# Antibody edits against a DUF7674 domain protein

The target is a DUF7674 domain-containing protein from Thalassotalea marina.

Target sequence (residues written without a prefix): MFPELTAKMAVHEDFMTTSKMEVFAQATTNAIAEGQLTTASKYLSFIDNKLNTVSAQAYEYIDVYYVEHLFWRANKATCQHGWPLLSKQLQQLYMDFHGKAACD

Starting antibody Fv (heavy chain H:, light chain L:, each numbered sequentially): VH: QVQLQESGPGLVKPSQTLSLTCTVSGYTSTKYYYYNWIRQHPGKGLEWIGYIDDSGSTSYNPSLKSRVTISRDTSKNQFSLKLSSVTAADTAVYYCARLRLGRAYWGQGTLVTVSS VL: DVVMTQSPLSLPVTLGQPASISCRSSQSLLTKEGVTLLEWFQQRPGQSPRLLIYGASNRASGVPDRFSGSGSGTDFTLKISRVEAEDVGVYYCYQSIQLPPTFGQGTKLEIK

Folding the sequences together gives this model.
């Protein structure tokens, strides 16, 4: 768990709740927008590793509530800096839902 | 684009086995989909028949369970429905569907009529 | 089985006016993870079903923002803020919290 996010997540009951996933997706996008690319890469790697080890249900929840919500309301610069940070797995999940790469 | 297409005979005689195949095409790298058969009786709503998942595990509607077999041929990207001992009550449009939370890909449906 | 009950079953609407469809489940569709396993499908005349809403309130890819879903527990609503001609069809709610997954009876939306 990332302690810098604990307060934002504390209003939610469970690590796997939809609200916590969406908060984490927004925190990732914000880190990219603020130029904190090492932090963003740590967040993305944590999720990428989780997708390889979790149950089918957890995989579905991460896909829908984290990956789908990446780059929500992001500008082009954020998308350009952030998109290459996503693993191929994350990029494919994003494109499976959105039909295109971030901000395209 | 993921696409699904049903194939099989449109007319089946009573007491015979209804057999349909769904071919899945298009790019897909995402996991944990459920491969469903769903039917719609004339002028009526949708009824779930069963699914087979990525692991090959099946689940069937208890109302049909004794007559249903769903199987998968991953080398051909196909999954199939067999419904035995059909009657006129099994006349319906049959859909295959690849489903997961937030994602749904349906075939166009095929009408199967059970008649002498 | 979880029984899904829709109301109304027939919904004539004037173009440009709002529409609202109710769905009630015989038991809660809320998981402990906070996901509500309630979906809405649209079936236009002569077409296969199309996912509109998942998780009770999330629009599926490509669904116009005039469609919205709401509700919790056992009571759910699909709303169309301004009905267009292309919205004609049958709308189904669907639960996947318990096997067998089940559909509501359908609501036929027509332009009057």
């Amino acid at each position: 768990m990332f302690p810098e996010l604990t307060a934002k997540m504390a209003v939610h009951e469970d690590f796997m709740t939809t609200s916590k996933m969406e908060v984490f997706a927004q925190a990732t996008t914000n880190a990219i927008a603020e130029g904190q690319l090492t932090t963003a890469s740590k967040y993305l790697s944590f999720i990428d590793n989780k997708l390889n080890t979790v149950s089918a249900q957890a995989y579905e929840y991460i896909d829908v509530y984290y990956v789908e919500h990446l780059f929500w309301r992001a500008n082009k610069a954020t998308c350009q800096h952030g998109w290459p940070l996503l693993s191929k797995q994350l990029q494919q999940l994003y494109m499976d839902f959105h039909g295109k790469a971030a901000c395209d | 684009q993921v696409q699904l297409q049903e194939s099989g005979p449109g007319l089946v005689k009573p007491s015979q086995t209804l057999s349909l195949t769904c071919t899945v095409s298009g790019y897909t790298s995402t996991k944990y989909y459920y491969y469903n058969w769903i039917r719609q009786h004339p002028g009526k709503g949708l009824e779930w028949i069963g699914y087979i998942d990525d692991s090959g595990s099946t689940s069937y509607n208890p109302s049909l369970k004794s007559r249903v077999t769903i199987s998968r041929d991953t080398s051909k990207n196909q999954f199939s429905l067999k419904l035995s001992s059909v009657t006129a009550a099994d006349t319906a449009v049959y859909y295959c569907a690849r489903l997961r939370l937030g994602r749904a890909y349906w075939g166009q449906g095929t009408l199967v009529t059970v008649s002498s | 089985d979880v029984v899904m009950t829709q109301s109304p079953l027939s919904l004539p609407v004037t173009l440009g006016q709002p529409a609202s469809i109710s769905c009630r489940s015989s038991q809660s569709l809320l998981t402990k993870e906070g996901v509500t396993l309630l979906e809405w499908f649209q079936q236009r005349p002569g077409q296969s079903p199309r996912l509109l809403i998942y998780g009770a309130s999330n629009r599926a890819s490509g669904v116009p923002d005039r469609f919205s879903g709401s509700g919790s527990g056992t009571d759910f609503t699909l709303k169309i803020s301004r009905v267009e001609a292309e919205d004609v069809g049958v709308y189904y709610c669907y639960q996947s919290i318990q096997l067998p997954p089940t559909f509501g009876q359908g609501t036929k939306l027509e332009i009057k």

All structures and binding outcomes here are computed predictions, not measurements.

1. Q: H:L101 packs against E60, Y61 and V64, and its backbone hydrogen-bonds to E60. H:R103 forms a salt bridge with D63 and touches F97. Would H:L101V with H:R103G help or hurt the interaction?
A: Hurt, the prediction says. The variant cannot be placed confidently, but a shorter hydrophobic side chain and the lost charge beside D63 are both plausible costs.

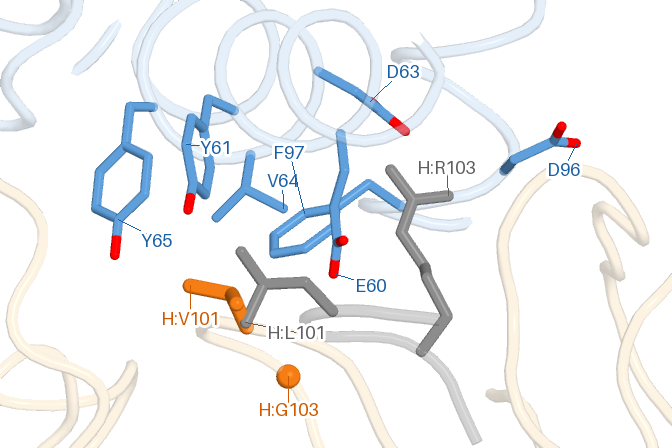
H:L101V and H:R103G near E60, Y61, D63, V64 and F97, with old side chains gray, new ones orange and target residues blue. Dashes in these pictures mark polar contacts in a single prediction; the text counts only contacts that most of the models share.

2. Q: H:Y32 rests against A56 and Y59, while H:T28 and H:A104 make no steady contact. Are H:T28S, H:Y32V and H:A104S together favourable or unfavourable?
A: Unfavourable for predicted binding. No reliable pose emerges. Valine may be too short to replace the ring against Y59, though the other edits could contribute.

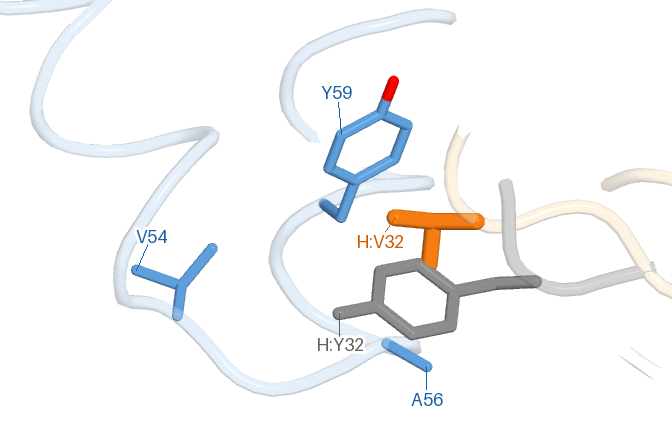
H:Y32V beside V54, A56 and Y59.

3. Q: H:T30 touches L93 and hydrogen-bonds to D96, and H:R100 lies against E60 and pairs with D63. Give me a call on H:T30F with H:R100K: keep, cut, or indifferent?
A: Cut; modelled binding worsens. The new contacts are uncertain. Phenylalanine lacks threonine's hydroxyl, and lysine lacks arginine's broad hydrogen-bonding head, so either could be responsible.

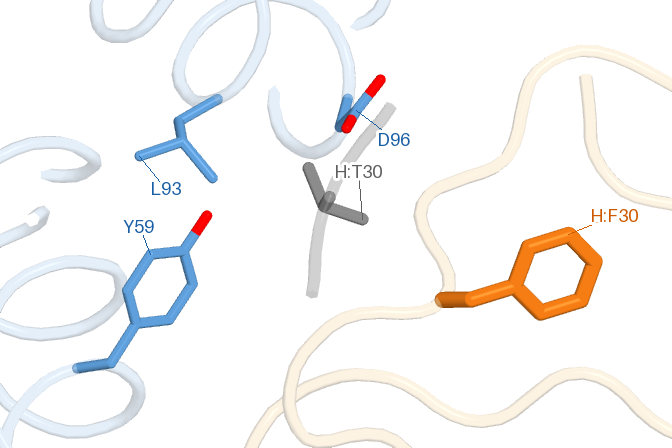
H:T30F laid onto the earlier design's pose, near Y59, L93 and D96.

4. Q: L:E33 touches Y61 and bonds backbone to backbone with T18, while L:N58 grazes Y65. True or false: L:E33A with L:N58G changes binding very little.
A: True, as computed, and the starting design remains the current lead. Alanine keeps the T18 bond and the Y61 contact, while glycine makes no steady contact. Neither original side chain seems to contribute much.

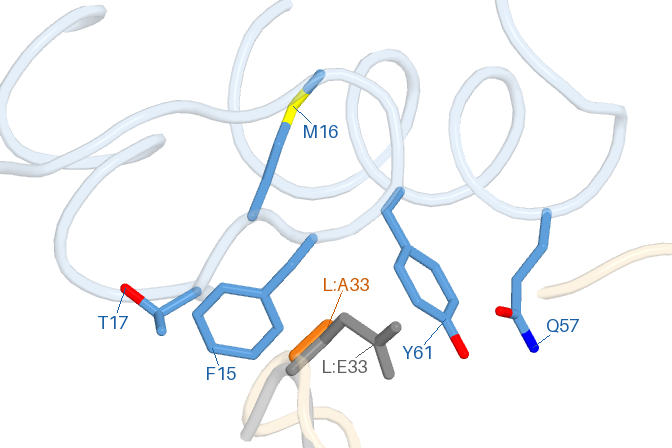
L:E33A near M16, T17, Q57 and Y61.

5. Q: H:S29 brushes Q92, and H:Y32 meets A56 and Y59. The framework residue L:Y54 lies against V64 and F97 and hydrogen-bonds to E68. Would H:S29T, H:Y32R and L:Y54V help or hurt?
A: Hurt; predicted binding falls. There is no dependable pose to inspect, but removing aromatic rings from both chains probably costs packing, and valine cannot make the side-chain bond to E68.

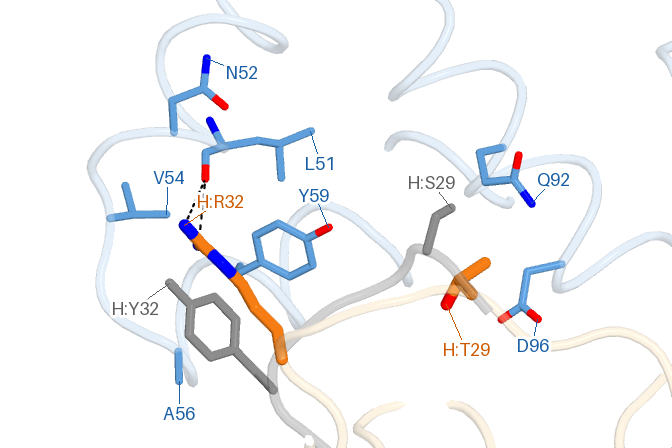
H:Y32R and H:S29T with A56, Y59, Q92 and D96.

6. Q: H:Y32 sits on A56 and Y59, L:T31 just reaches Y61, and L:E33 contacts Y61 and the T18 backbone. State whether H:Y32H, L:T31D and L:E33Y together are favourable or unfavourable.
A: Favourable for predicted binding, and this design becomes the current lead. H:H32 preserves the old packing. L:D31 presses against Y61 and hydrogen-bonds to it, as suits a carboxylate beside a tyrosine. L:Y33 keeps the T18 bond and spreads over M16, Q57 and Y61. A fuller grip around Y61 is the likely gain, though no edit is tested alone.

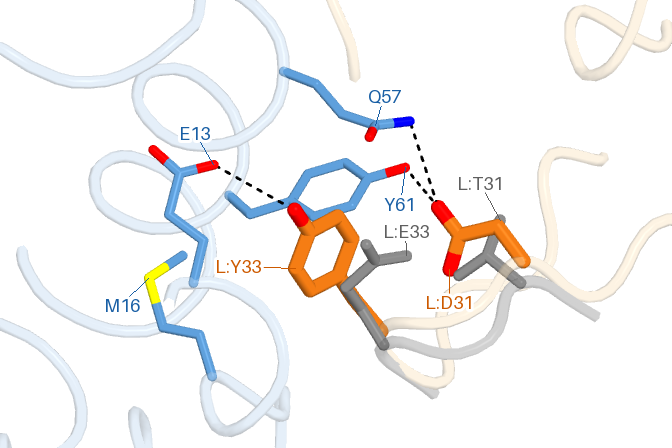
L:E33Y and L:T31D beside M16, Q57 and Y61.

7. Q: In the third heavy-chain loop, H:G102 grazes F97 and H:Y105 grazes D96. What is your call on H:G102M with H:Y105V: keep, cut, or indifferent?
A: Cut; computed binding worsens sharply. No trustworthy pose is found. The loop may need glycine's small size or flexibility, or tyrosine's reach, but such light contacts do not settle it.

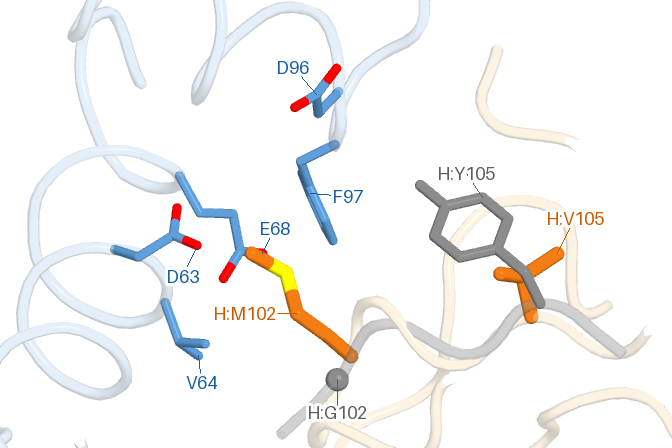
H:G102M and H:Y105V near V64, E68, D96 and F97.

8. Q: L:Y33 covers M16, Q57 and Y61 and bonds to the T18 backbone. L:S61 touches F97 and hydrogen-bonds to its backbone. True or false: compared with the current lead, L:Y33K with L:S61I changes binding very little.
A: False; predicted binding deteriorates greatly. The pose is unresolved. Lysine gives up the flat ring and isoleucine the hydroxyl, and either loss could matter.

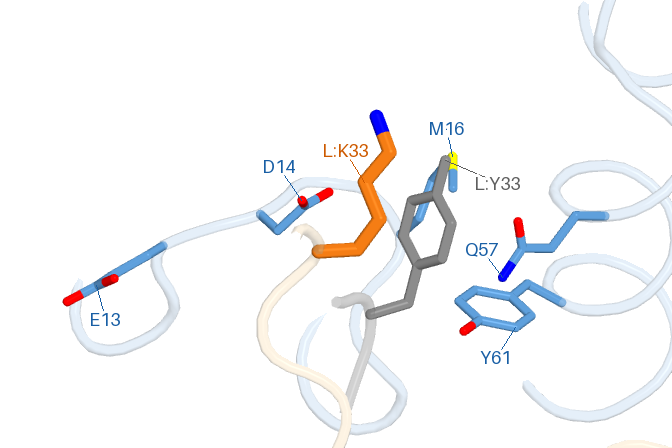
L:Y33K near D14, M16, Q57 and Y61.

9. Q: H:Y33 has no steady target contact, and L:N58 only brushes Y65. Would H:Y33H with L:N58R help or hurt?
A: Help, by prediction, and both edits enter the current lead. H:H33 still has no steady partner, but L:R58 lies against Y65 and forms salt bridges with E22 and E68. A long, positive side chain suits this acidic patch and probably explains the gain, although an indirect effect of H:Y33H remains possible.

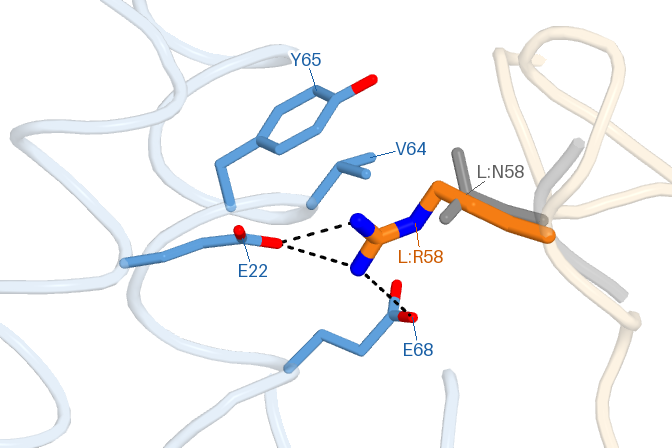
L:N58R with E22, V64, Y65 and E68.

10. Q: Neither L:K32 nor L:P101 touches the target steadily. Is L:K32S with L:P101Y favourable or unfavourable?
A: Favourable for modelled binding, so both are carried forward. Neither new residue makes steady contact, though neighbouring L:Y33 gains a backbone hydrogen bond to T18. The loops may settle differently, but direct contacts do not explain the result.

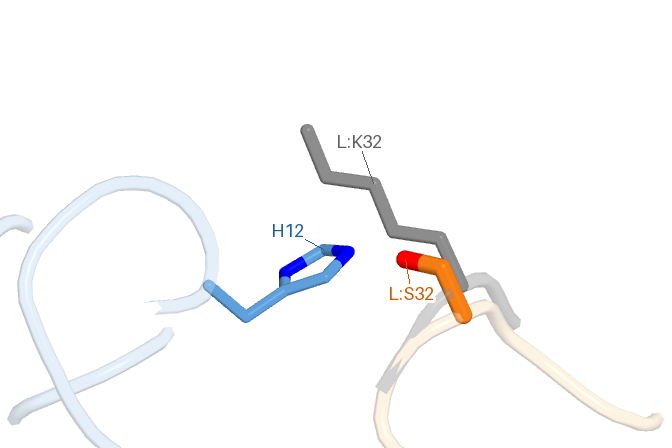
L:K32S near the target's H12.

11. Q: L:Y54 hydrogen-bonds to E68, L:S61 bonds to the F97 backbone, and both pack against F97. Give me a call on L:Y54W with L:S61Y: keep, cut, or indifferent?
A: Cut; predicted binding is far worse. L:W54 rests on V64 and Y65 instead, and L:Y61 has no steady contact. Some heavy-chain contacts with Y59, E60 and Q92 also go. The larger rings seem to shift the interface, and the new packing apparently cannot repay the lost hydrogen bonds.

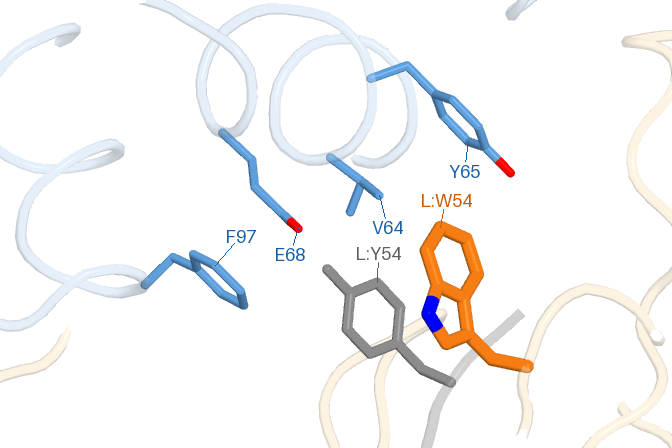
L:Y54W with V64, Y65, E68 and F97.

12. Q: In the current lead, H:T28 touches Q92, H:L101 nestles among E60, Y61 and V64, and L:A60 grazes F97. True or false: H:T28A, H:L101K and L:A60V together change binding very little.
A: False; computed binding deteriorates badly. H:K101 keeps E60 and Y61 but loses V64, and the other edited residues lose contact. H:R103 leaves V64 and E68, and both it and H:R98 pair with D96. Lysine probably suits the hydrophobic spot at V64 poorly, and new salt bridges elsewhere do not rescue the design.

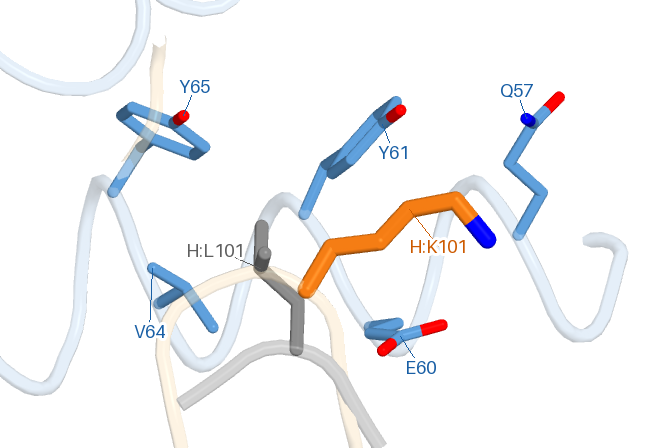
H:L101K among Q57, E60, Y61, V64 and Y65.

13. Q: H:Y105 now hydrogen-bonds to the D96 backbone, while L:Y54 bonds to E68 and touches F97. Would H:Y105V with L:Y54S help or hurt?
A: Hurt, and the predicted loss is large. Neither replacement holds a target contact, and H:L101 trades its packing on E60 and V64 for Y65. Both side chains are probably too short to span the gaps that tyrosine bridges.

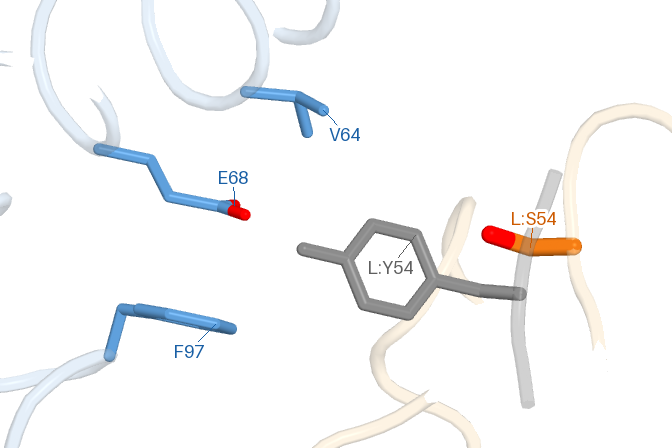
L:Y54S near V64, E68 and F97.

14. Q: H:Y105 bonds to the D96 backbone, L:S32 has no steady partner, and L:Y33 contacts T18, Q57 and Y61. State whether H:Y105S, L:S32G and L:Y33F together are favourable or unfavourable.
A: Strongly unfavourable for predicted binding. L:F33 keeps the same partners, whereas H:S105 loses D96 and H:R103 slips off V64. That points toward H:Y105S, though a looser light-chain loop or the missing hydroxyl on L:F33 could contribute.

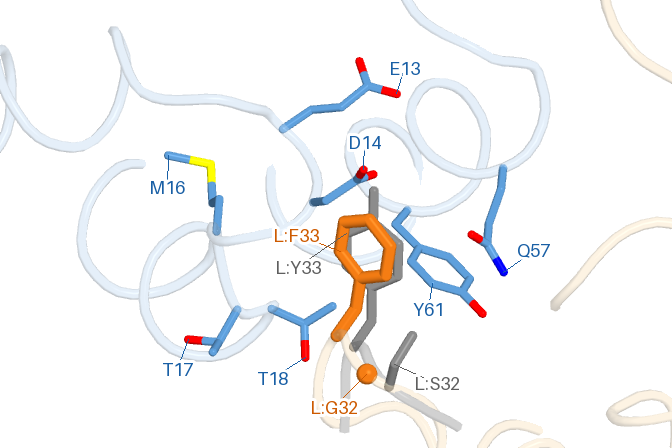
L:Y33F and L:S32G near M16, T18, Q57 and Y61.

15. Q: H:R103 pairs with D63 and E68 and lies against V64 and F97. H:Y34 brushes A56, and L:L37 brushes Y61. Your call on H:Y34I, H:R103D and L:L37R: keep, cut, or indifferent?
A: Cut; modelled binding drops steeply. H:D103 only grazes D96, and H:I34 makes no steady contact. L:R37 gains a salt bridge with E60 and a hydrogen bond to Y61, but putting a negative charge among the target's acidic residues likely costs more.

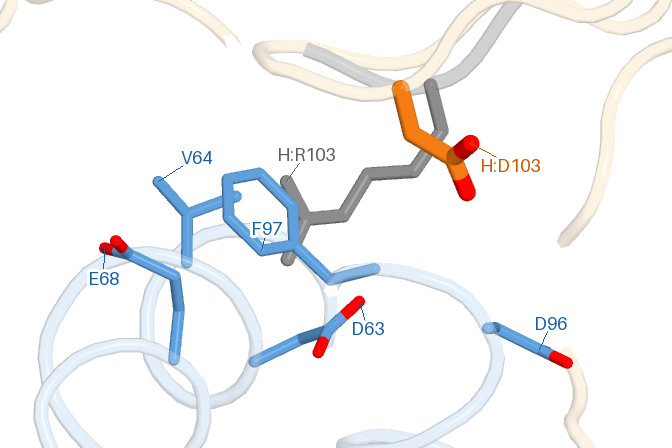
H:R103D with D63, V64, E68, D96 and F97.

16. Q: H:G102 skims F97, H:R103 bridges D63 and E68 while touching V64 and F97, and L:Y54 holds E68 and F97. True or false: H:G102S, H:R103D and L:Y54W together change binding very little.
A: False; expected binding is far weaker. H:S102 only brushes E68 and F97, H:D103 has no steady contact, and L:W54 again moves to V64 and Y65. H:Y105 also loses its bond to D96. Charge repulsion and the lost bonds to E68 are likely causes.

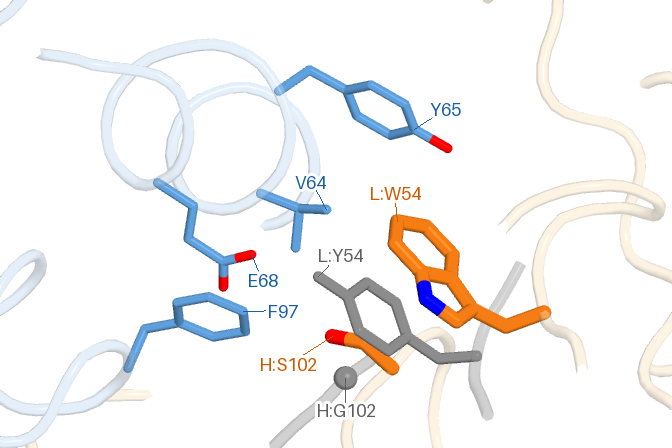
L:Y54W and H:G102S beside V64, Y65, E68 and F97.

17. Q: L:V35 fits against T18, Y61 and Y65, while L:S32 makes no steady contact. Would L:S32N with L:V35Y help or hurt?
A: Hurt, by a wide predicted margin. L:N32 finds no partner, and L:Y35 keeps Y61 and Y65 but loses T18. L:Y33 gains M16 but loses its backbone bond to T18. The bulkier ring may push this loop away from T18.

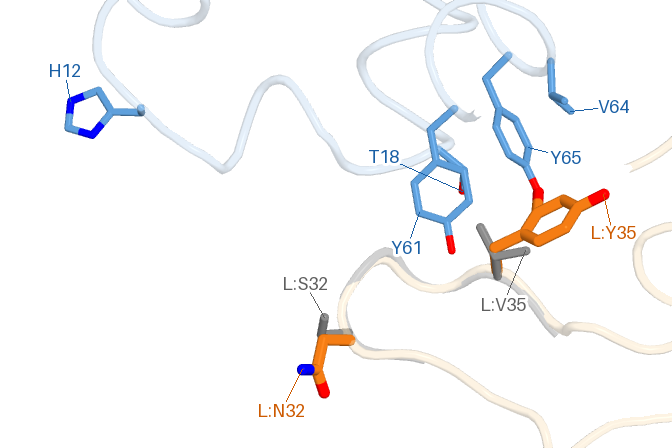
L:V35Y and L:S32N near the target's H12, T18, Y61 and Y65.

The best design overall is design 10, which carries H:Y32H, H:Y33H, L:T31D, L:K32S, L:E33Y, L:N58R and L:P101Y. Its predicted binding is far better than the starting design's, and its modelled interface is moderately confident.

Final sequence: VH: QVQLQESGPGLVKPSQTLSLTCTVSGYTSTKHHYYNWIRQHPGKGLEWIGYIDDSGSTSYNPSLKSRVTISRDTSKNQFSLKLSSVTAADTAVYYCARLRLGRAYWGQGTLVTVSS VL: DVVMTQSPLSLPVTLGQPASISCRSSQSLLDSYGVTLLEWFQQRPGQSPRLLIYGASRRASGVPDRFSGSGSGTDFTLKISRVEAEDVGVYYCYQSIQLPYTFGQGTKLEIK

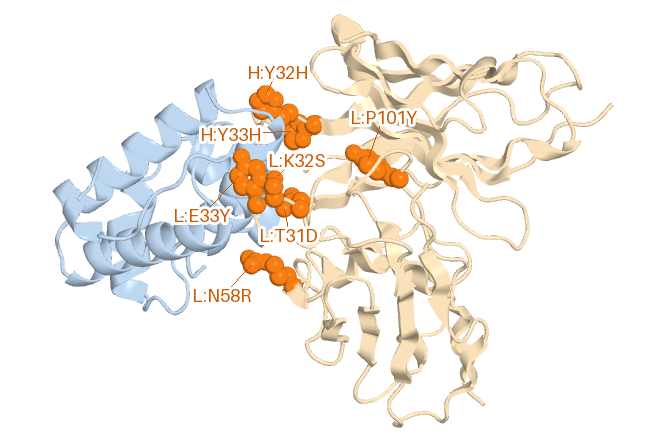
The whole final complex, with the target pale blue, the binder pale orange and side chains that differ from the start as orange spheres.

What does this target want from a binder? The predictions favour positive charge facing its acidic helices, with H:R100 at D63, H:R103 between D63 and E68, and L:R58 between E22 and E68. Beside these they favour moderately sized hydrophobic side chains, with H:L101 against Y61 and V64, and L:V35 against T18, Y61 and Y65.

Around the target's Y61, they favour a hydrogen-bond acceptor, L:D31, together with a ring, L:Y33, whose backbone holds T18. Against A56 and Y59, a ring such as H:H32 or H:Y32 supplies the packing, while H:T30 covers Q92 and L93. Near E68, D96 and F97, they favour hydroxyl-bearing side chains of suitable reach: the long L:Y54 and H:Y105, and the small L:S61.

Because the edits come in groups, each single-position preference is an inference. With that caution, the predictions argue against removing or reversing the charge of H:R103, shortening or charging H:L101, shrinking H:Y105, replacing L:Y54 with something smaller or larger, and adding bulk at H:G102, L:V35 or L:S61.